Target, a peptidoglycan binding-like domain-containing protein from Scytonemataceae: MAIRGTPTPERQTAQGYRIPDYSKNNYKELMNILYGFGYVDPEDPSNDVEKKALIAFQKYMKITADGVYGPKTQEKLAEAMRILHGNLNTVLKTNFSFNEPFYGPKTTDAVKQFQHKYNVGAPAGEANLVTRQKLAEQVRVVVHSNDLSS

Starting binder, a 123-residue nanobody: QVQLVESGGGLVQPGGSLRLSCAASGFTVSNSIMTWVRQAPGKGPEWIATIFPAGNTQYDDSTKGRFTISRDNAKNTLYLQMTSLKPEDTALYYCAKYRFFYPDYSGSDFYYRGPGTQVTVSS

The site combines a strand region around target Y17, a helix and loop running from G86 to F98, and a stretch near the target's C-terminus. The nanobody's framework residues P45 and W47 cover the strand region. Its second binding loop, CDR2, lays F52 against target G86, N89 and F98, while CDR1 and CDR3 reach the C-terminal stretch.

Every structure and outcome here comes from computation, not measurement. Numbering is sequential along each chain, with no antibody scheme. Each variant is built on and compared with the incumbent, the best design so far.

## Variant 1

Is N31S+A54G+Q58V+P103D better, worse or a tie?

Prediction: Far worse. In the incumbent, binder N31 hydrogen-bonds to target D147, and binder A54 rests against target K93. Shortening both may sacrifice those contacts, but the variant has no reliable placement to check.

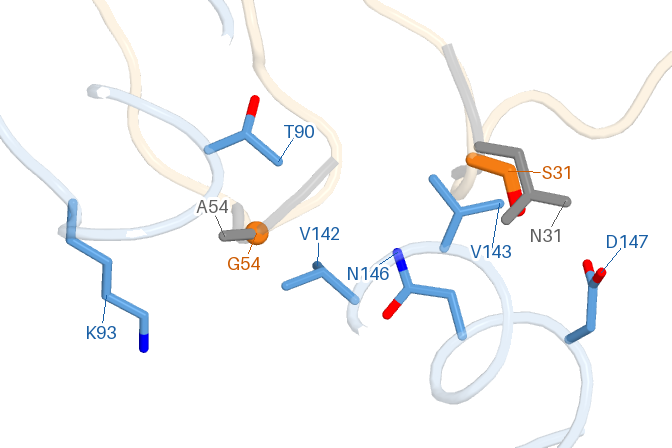
N31S and A54G overlaid on the incumbent's pose, with old side chains gray, new ones orange and target residues, including K93 and D147, blue. Only one of the repeated predictions is pictured each time, with dashes for its possible hydrogen bonds; the description keeps to bonds found in a majority of the models.

## Variant 2

True or false: A54G+Q58S+Y98F+D109S boosts predicted affinity?

Prediction: False; it falls sharply. Serine may be too short to keep binder Q58's hydrogen bond to the target F96 backbone, and Y98F removes a hydroxyl from a ring touching target Y17. The new geometry is uncertain.

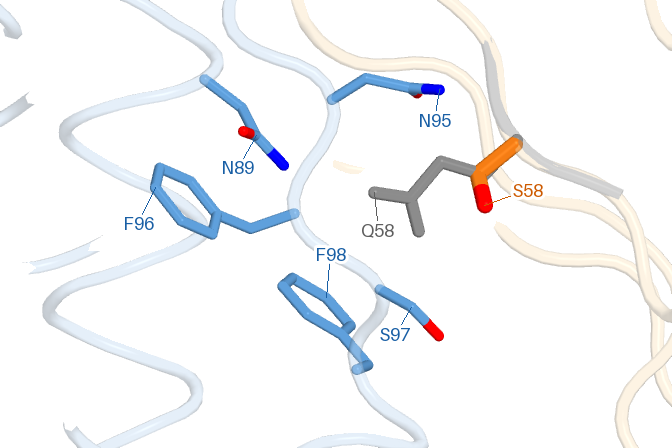
Q58S on the incumbent's pose, beside target N95, F96 and S97.

## Variant 3

After T35V+F101V+D104K, is the nanobody expected to bind more or less avidly?

Prediction: Less avidly. Valine resembles binder T35 in shape but lacks the hydroxyl for its bond to target Y17. The other replaced residues only graze the target, though without a trustworthy complex they cannot be cleared of blame.

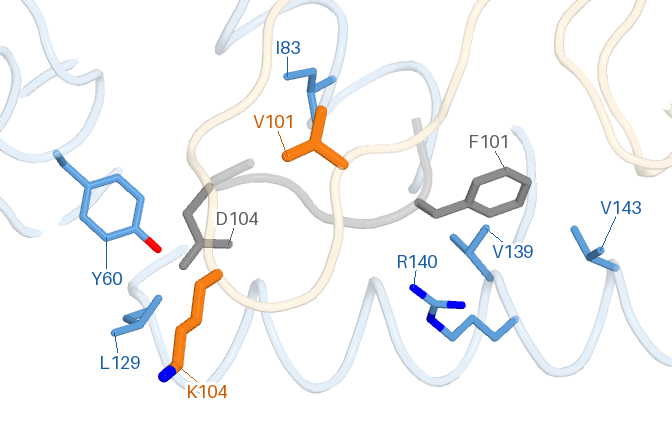
F101V and D104K on the incumbent's pose, near target Y60, I83 and R140.

## Variant 4

How does F52L+N56E+D104L+S108F change modelled affinity?

Prediction: It probably lowers it a great deal. The binder loses the flat ring lying on target G86, N89 and F98. Its N56 also bonds to the backbone of target N89 and T94, and glutamate cannot donate hydrogen bonds as that amide can. No convincing arrangement emerges.

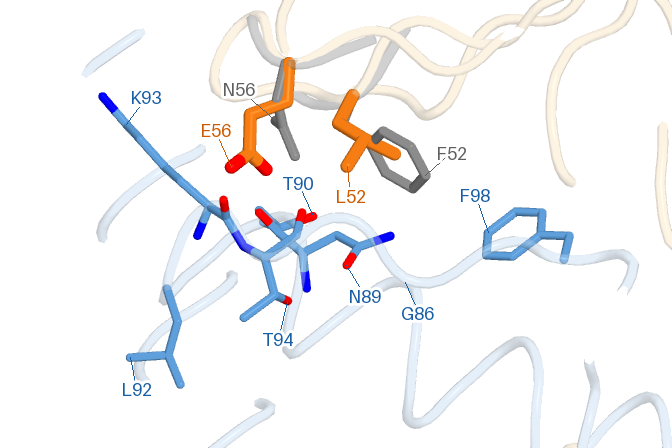
F52L and N56E on the incumbent's pose, among target G86, N89, T94 and F98.

## Variant 5

What affinity change is expected from T57S+Q58A+Y111N?

Prediction: A large increase, making this the incumbent. Binder position 58 gives up its bond to the target F96 backbone, position 111 leaves target Q15, and position 57 still just brushes target N95.

The gains lie elsewhere: binder W47 forms a backbone-to-backbone hydrogen bond with target G16 and settles against target S97 and F98. Trimming Q58 may let the framework sit closer, though no replacement is tested alone. The improvement comes despite the loss of further hydrogen bonds, from binder S30 and T35 to target N146 and Y17.

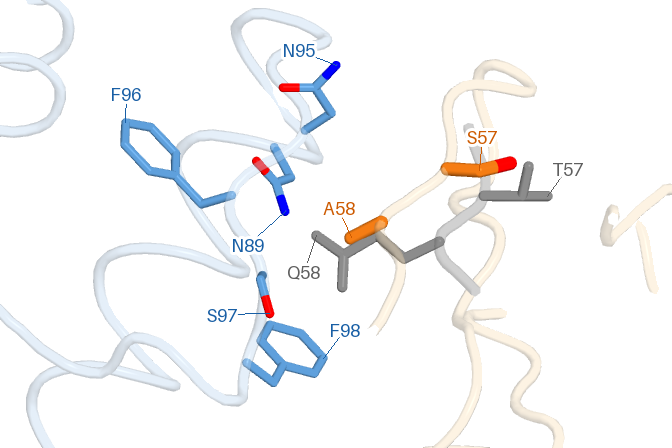
Q58A and T57S beside target N89 and the N95 to F98 loop.

## Variant 6

Better, worse or level: where does P53I+A58F+Y102E+F110H land?

Prediction: Much worse. Binder E102 gains a hydrogen bond to target Y60, but H110 loses the old ring's hold on target Q15 and Y17. Binder F58 meets target N95, the nanobody shifts, and its W47 loses the bond to target G16. Bulk at 58 may be undoing the closer fit.

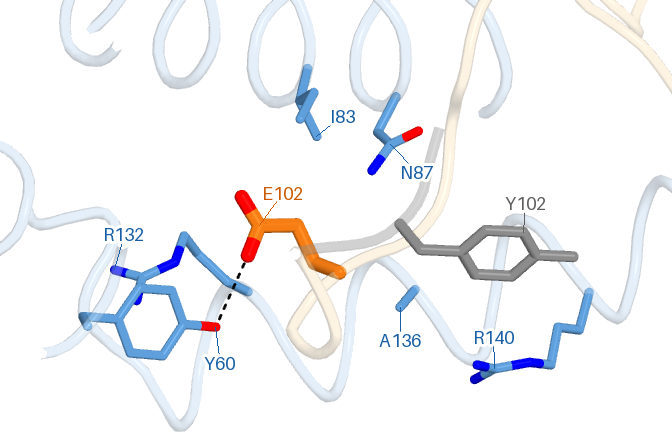
Y102E with target Y60, I83 and R140.

## Variant 7

True or false: P53V+Y59L+D109S strengthens computed binding?

Prediction: False; it weakens greatly. Neutral serine cannot keep binder D109's salt bridge to target R82, and binder position 59 loses its backbone hydrogen bond to target S97. Leucine has the same backbone, so that loss may reflect the accompanying shift of the nanobody.

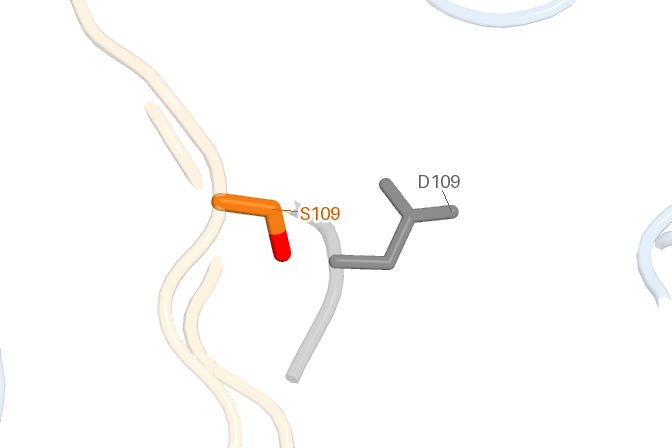
D109S, with the old binder laid onto the new pose and no target residue near enough to draw.

## Variant 8

Does F52L+F100Y+F101W make predicted binding tighter or looser?

Prediction: Far looser. The incumbent's F52 and F101 both press on target G86 and F98, while its F100 touches target V143. Glycine leaves room for a ring to lie close to a helix, and reshaping these side chains may spoil that fit. The variant's position is unresolved.

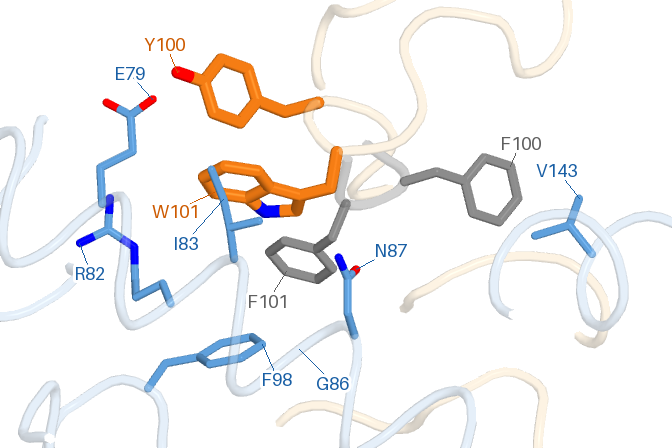
F101W and F100Y on the incumbent's pose, near target I83, G86, F98 and V143.

## Variant 9

What does P53K+S57H+F101Y do to modelled affinity?

Prediction: It probably cuts it steeply. Binder F101 lies against target I83, G86 and F98, a nonpolar patch where a hydroxyl could be costly to bury. P53K also adds charge beside target V142. With no dependable complex, both explanations are tentative.

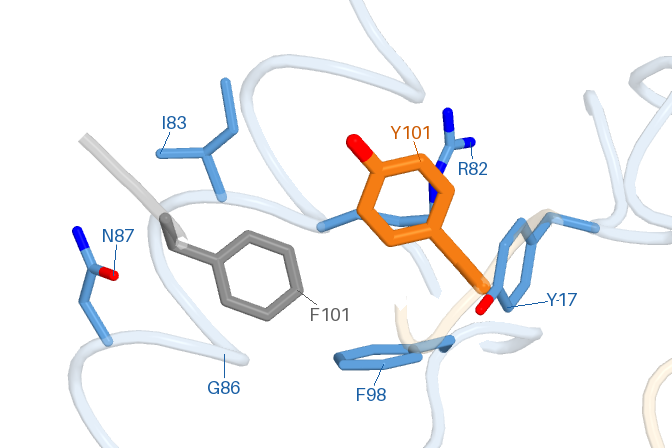
F101Y on the incumbent's pose, facing target I83, G86 and F98.

## Variant 10

What is the expected affinity change for F52Q+N56Q+D104Y+F110T?

Prediction: A large decrease. Polar side chains replace binder rings that cover target F98 and Y17, and N56Q lengthens an amide already within reach of the target backbone. Lost packing is a plausible cause, although the variant finds no clear seat.

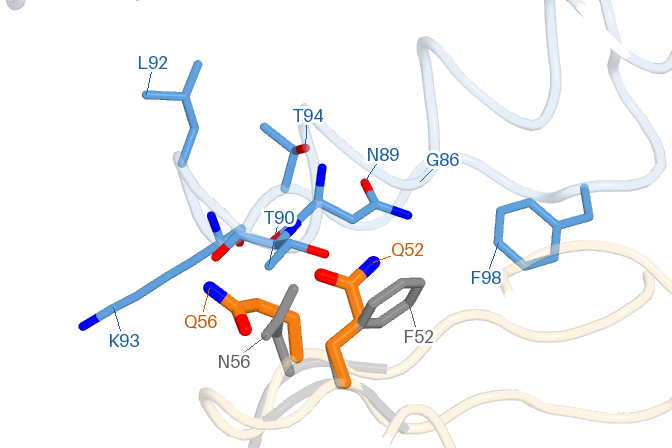
F52Q and N56Q on the incumbent's pose, near target N89, K93, T94 and F98.

## Variant 11

Is T50F+F52S+F101Y a gain, a loss or a tie?

Prediction: A heavy loss. All three binder positions touch target F98 in the incumbent. Adding a ring at 50 apparently fails to make up for removing one at 52, but the new contacts cannot be read reliably.

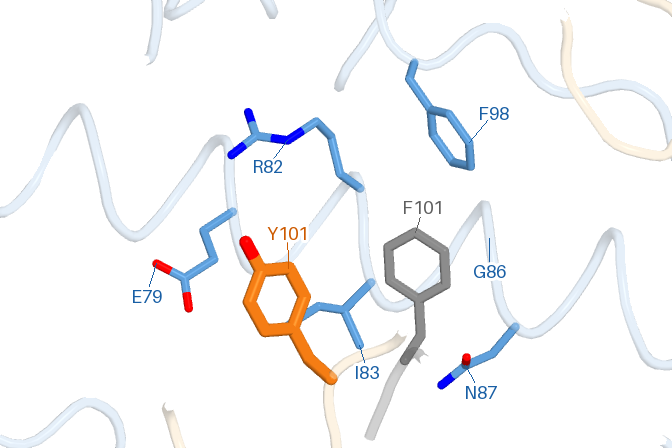
F101Y with target R82, I83, G86 and F98.

## Variant 12

True or false: N31D+S57R+D109M+F110M raises predicted affinity?

Prediction: False; it drops a long way. Flexible, neutral methionines replace both the binder's charged partner for target R82 and its ring against target Q15 and Y17. Either could matter, and no well-defined complex separates them.

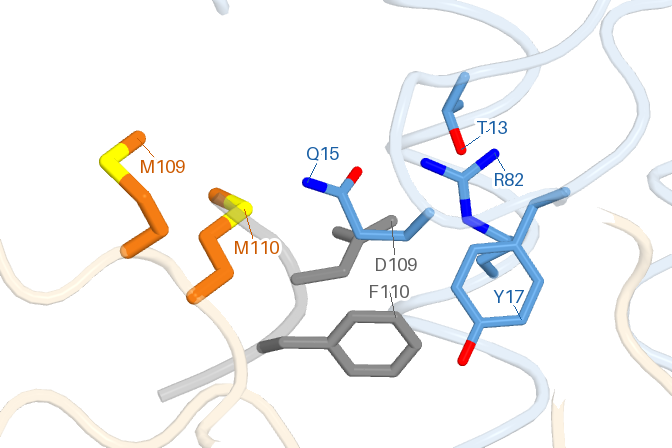
D109M and F110M on the incumbent's pose, near target Q15, Y17 and R82.

## Variant 13

With I33L+R99K+P103D+N111Y, is computed binding more or less avid?

Prediction: More avid, and this becomes the incumbent. Binder position 103 trades a backbone hydrogen bond to target Y60 for a salt bridge with target R140 and contact with A136. The restored binder Y111 meets target Q15 again, while binder L33 and K99 make little or no contact.

Elsewhere, binder Y105 gains packing against target Y60 and I83, and binder D109 slips off target Q15 and Y17. The new charge pair is an appealing explanation, but it is not isolated, and P103D also appears in the unsuccessful variant 1.

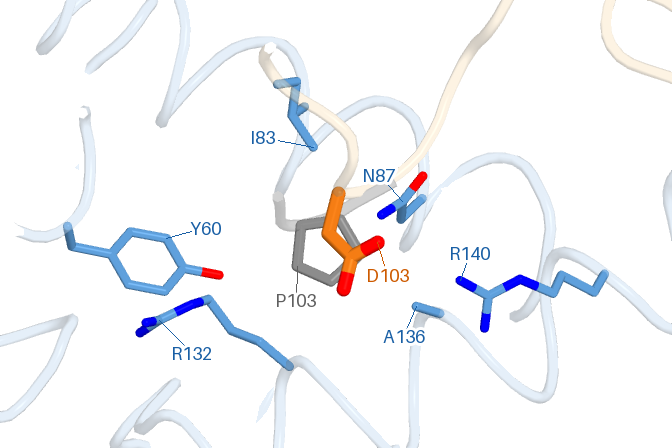
P103D with target Y60, A136 and R140.

## Variant 14

How does G26S+F52Y+P53T+F101D affect expected affinity?

Prediction: It probably reduces it severely. Both binder rings over target G86 and F98 change, one gaining a hydroxyl and the other giving way to a carboxylate. Burying charge there is likely unfavorable, though the resulting arrangement is unclear.

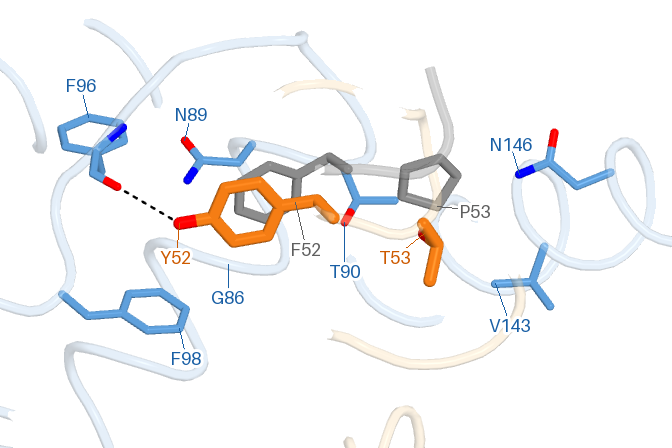
F52Y and P53T near target G86, T90, F98 and V143.

## Variant 15

What affinity change is predicted for F52L+P53F+Y98M?

Prediction: A steep decrease. Binder L52 keeps contact with target N89 but loses G86 and F98, and the nanobody moves. Binder F53 reaches target V143 and binder M98 touches target Q15 and Y17, yet this packing seems a poor exchange for the central ring.

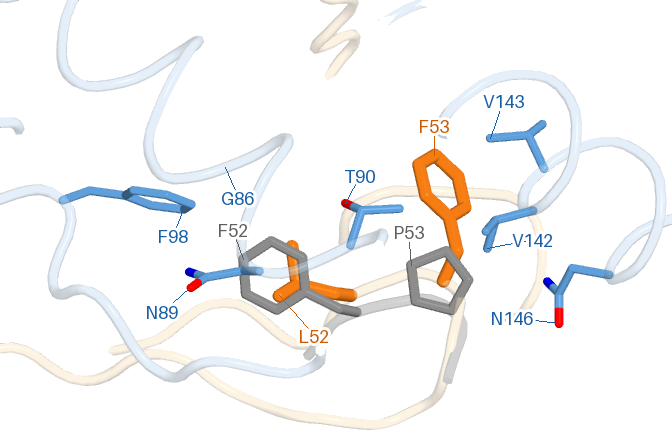
F52L and P53F among target G86, N89, F98 and V143.

## Variant 16

Does N31S+F52Y+N56E+Y112N come out better, worse or even?

Prediction: Far worse. Binder Y112 has no lasting contact to lose, and N31 touches target H144 at the site's edge. Suspicion falls more on disturbing the binder's F52 packing and N56 hydrogen bonds, with no credible complex to confirm it.

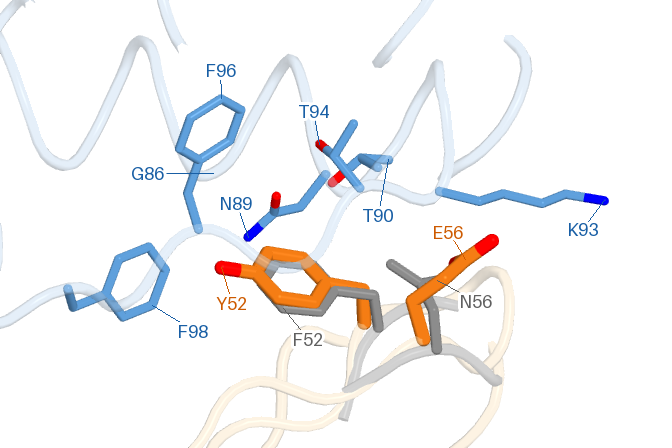
F52Y and N56E on the incumbent's pose, beside target N89, K93, T94 and F98.

## Variant 17

True or false: S32I+T50I+A58Y+S108L improves modelled affinity?

Prediction: False; it declines sharply. Binder T50 sits against target F98, and binder A58 skims target N95 to S97. Larger side chains may crowd this loop, although the variant cannot be placed with confidence.

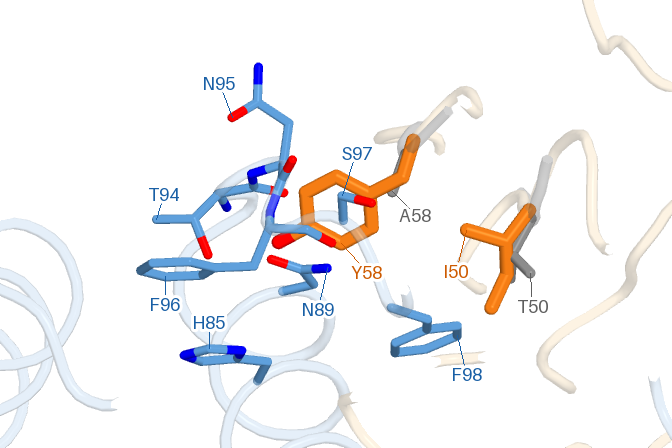
A58Y and T50I on the incumbent's pose, along target N95 to F98.

## Variant 18

After A58Q+K97H+Y98I, is binding expected to be stronger or weaker?

Prediction: Much weaker. Binder I98 loses the tyrosine's contact with target Y17, and binder position 97 stays off the interface. The restored Q58 presses on target N95, F96 and S97, while binder W47 loses target G16, S97 and F98. That reverses the gains of variant 5, supporting the idea that alanine makes room for the framework.

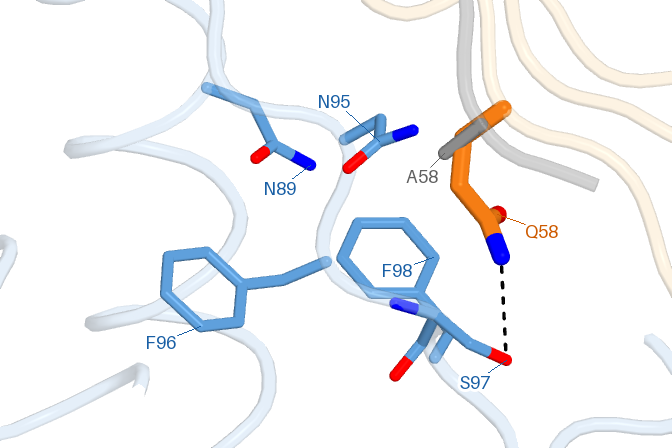
A58Q beside target N95, F96 and S97.

## The resulting design

The best design is variant 13: QVQLVESGGGLVQPGGSLRLSCAASGFTVSNSLMTWVRQAPGKGPEWIATIFPAGNSAYDDSTKGRFTISRDNAKNTLYLQMTSLKPEDTALYYCAKYKFFYDDYSGSDFYYRGPGTQVTVSS

It carries I33L+T57S+Q58A+R99K+P103D, with position 111 back to its original tyrosine. It is predicted to bind far better than the start, through a confidently modelled interface.

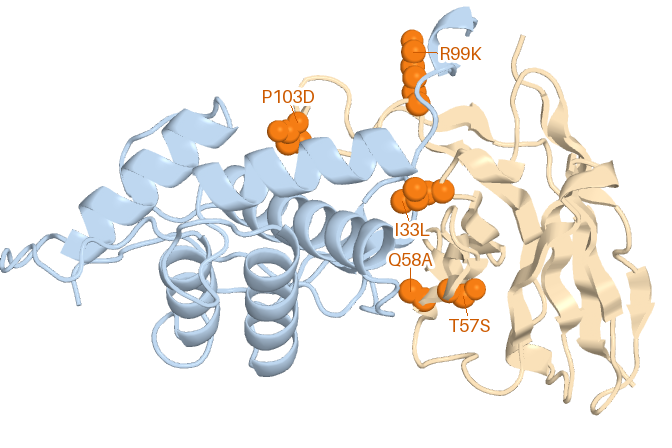
The whole final complex, with the target pale blue, the binder pale orange and side chains that differ from the start as orange spheres.

## What this target wants

The predictions favor phenylalanine at binder positions 52 and 101, against target G86 and F98, and a short amide at binder 56 for the backbone of target N89 and T94. Every variant altering these does worse, though always with other replacements present.

Along the target's Q15 to Y17 stretch, they favor binder P45 and W47, supported by tyrosines at 98 and 111. Alanine at binder 58 accompanies the closer W47 fit, but small size is no guarantee, since a variant with serine there fares badly. On the helices, the favored design pairs binder D103 with target R140 and lays binder Y105 over target Y60, M61 and I83.

The predictions argue against bulk at binder 50 and 58, polar or charged groups in place of the central rings, and sacrificing that central packing for new contacts at the rim.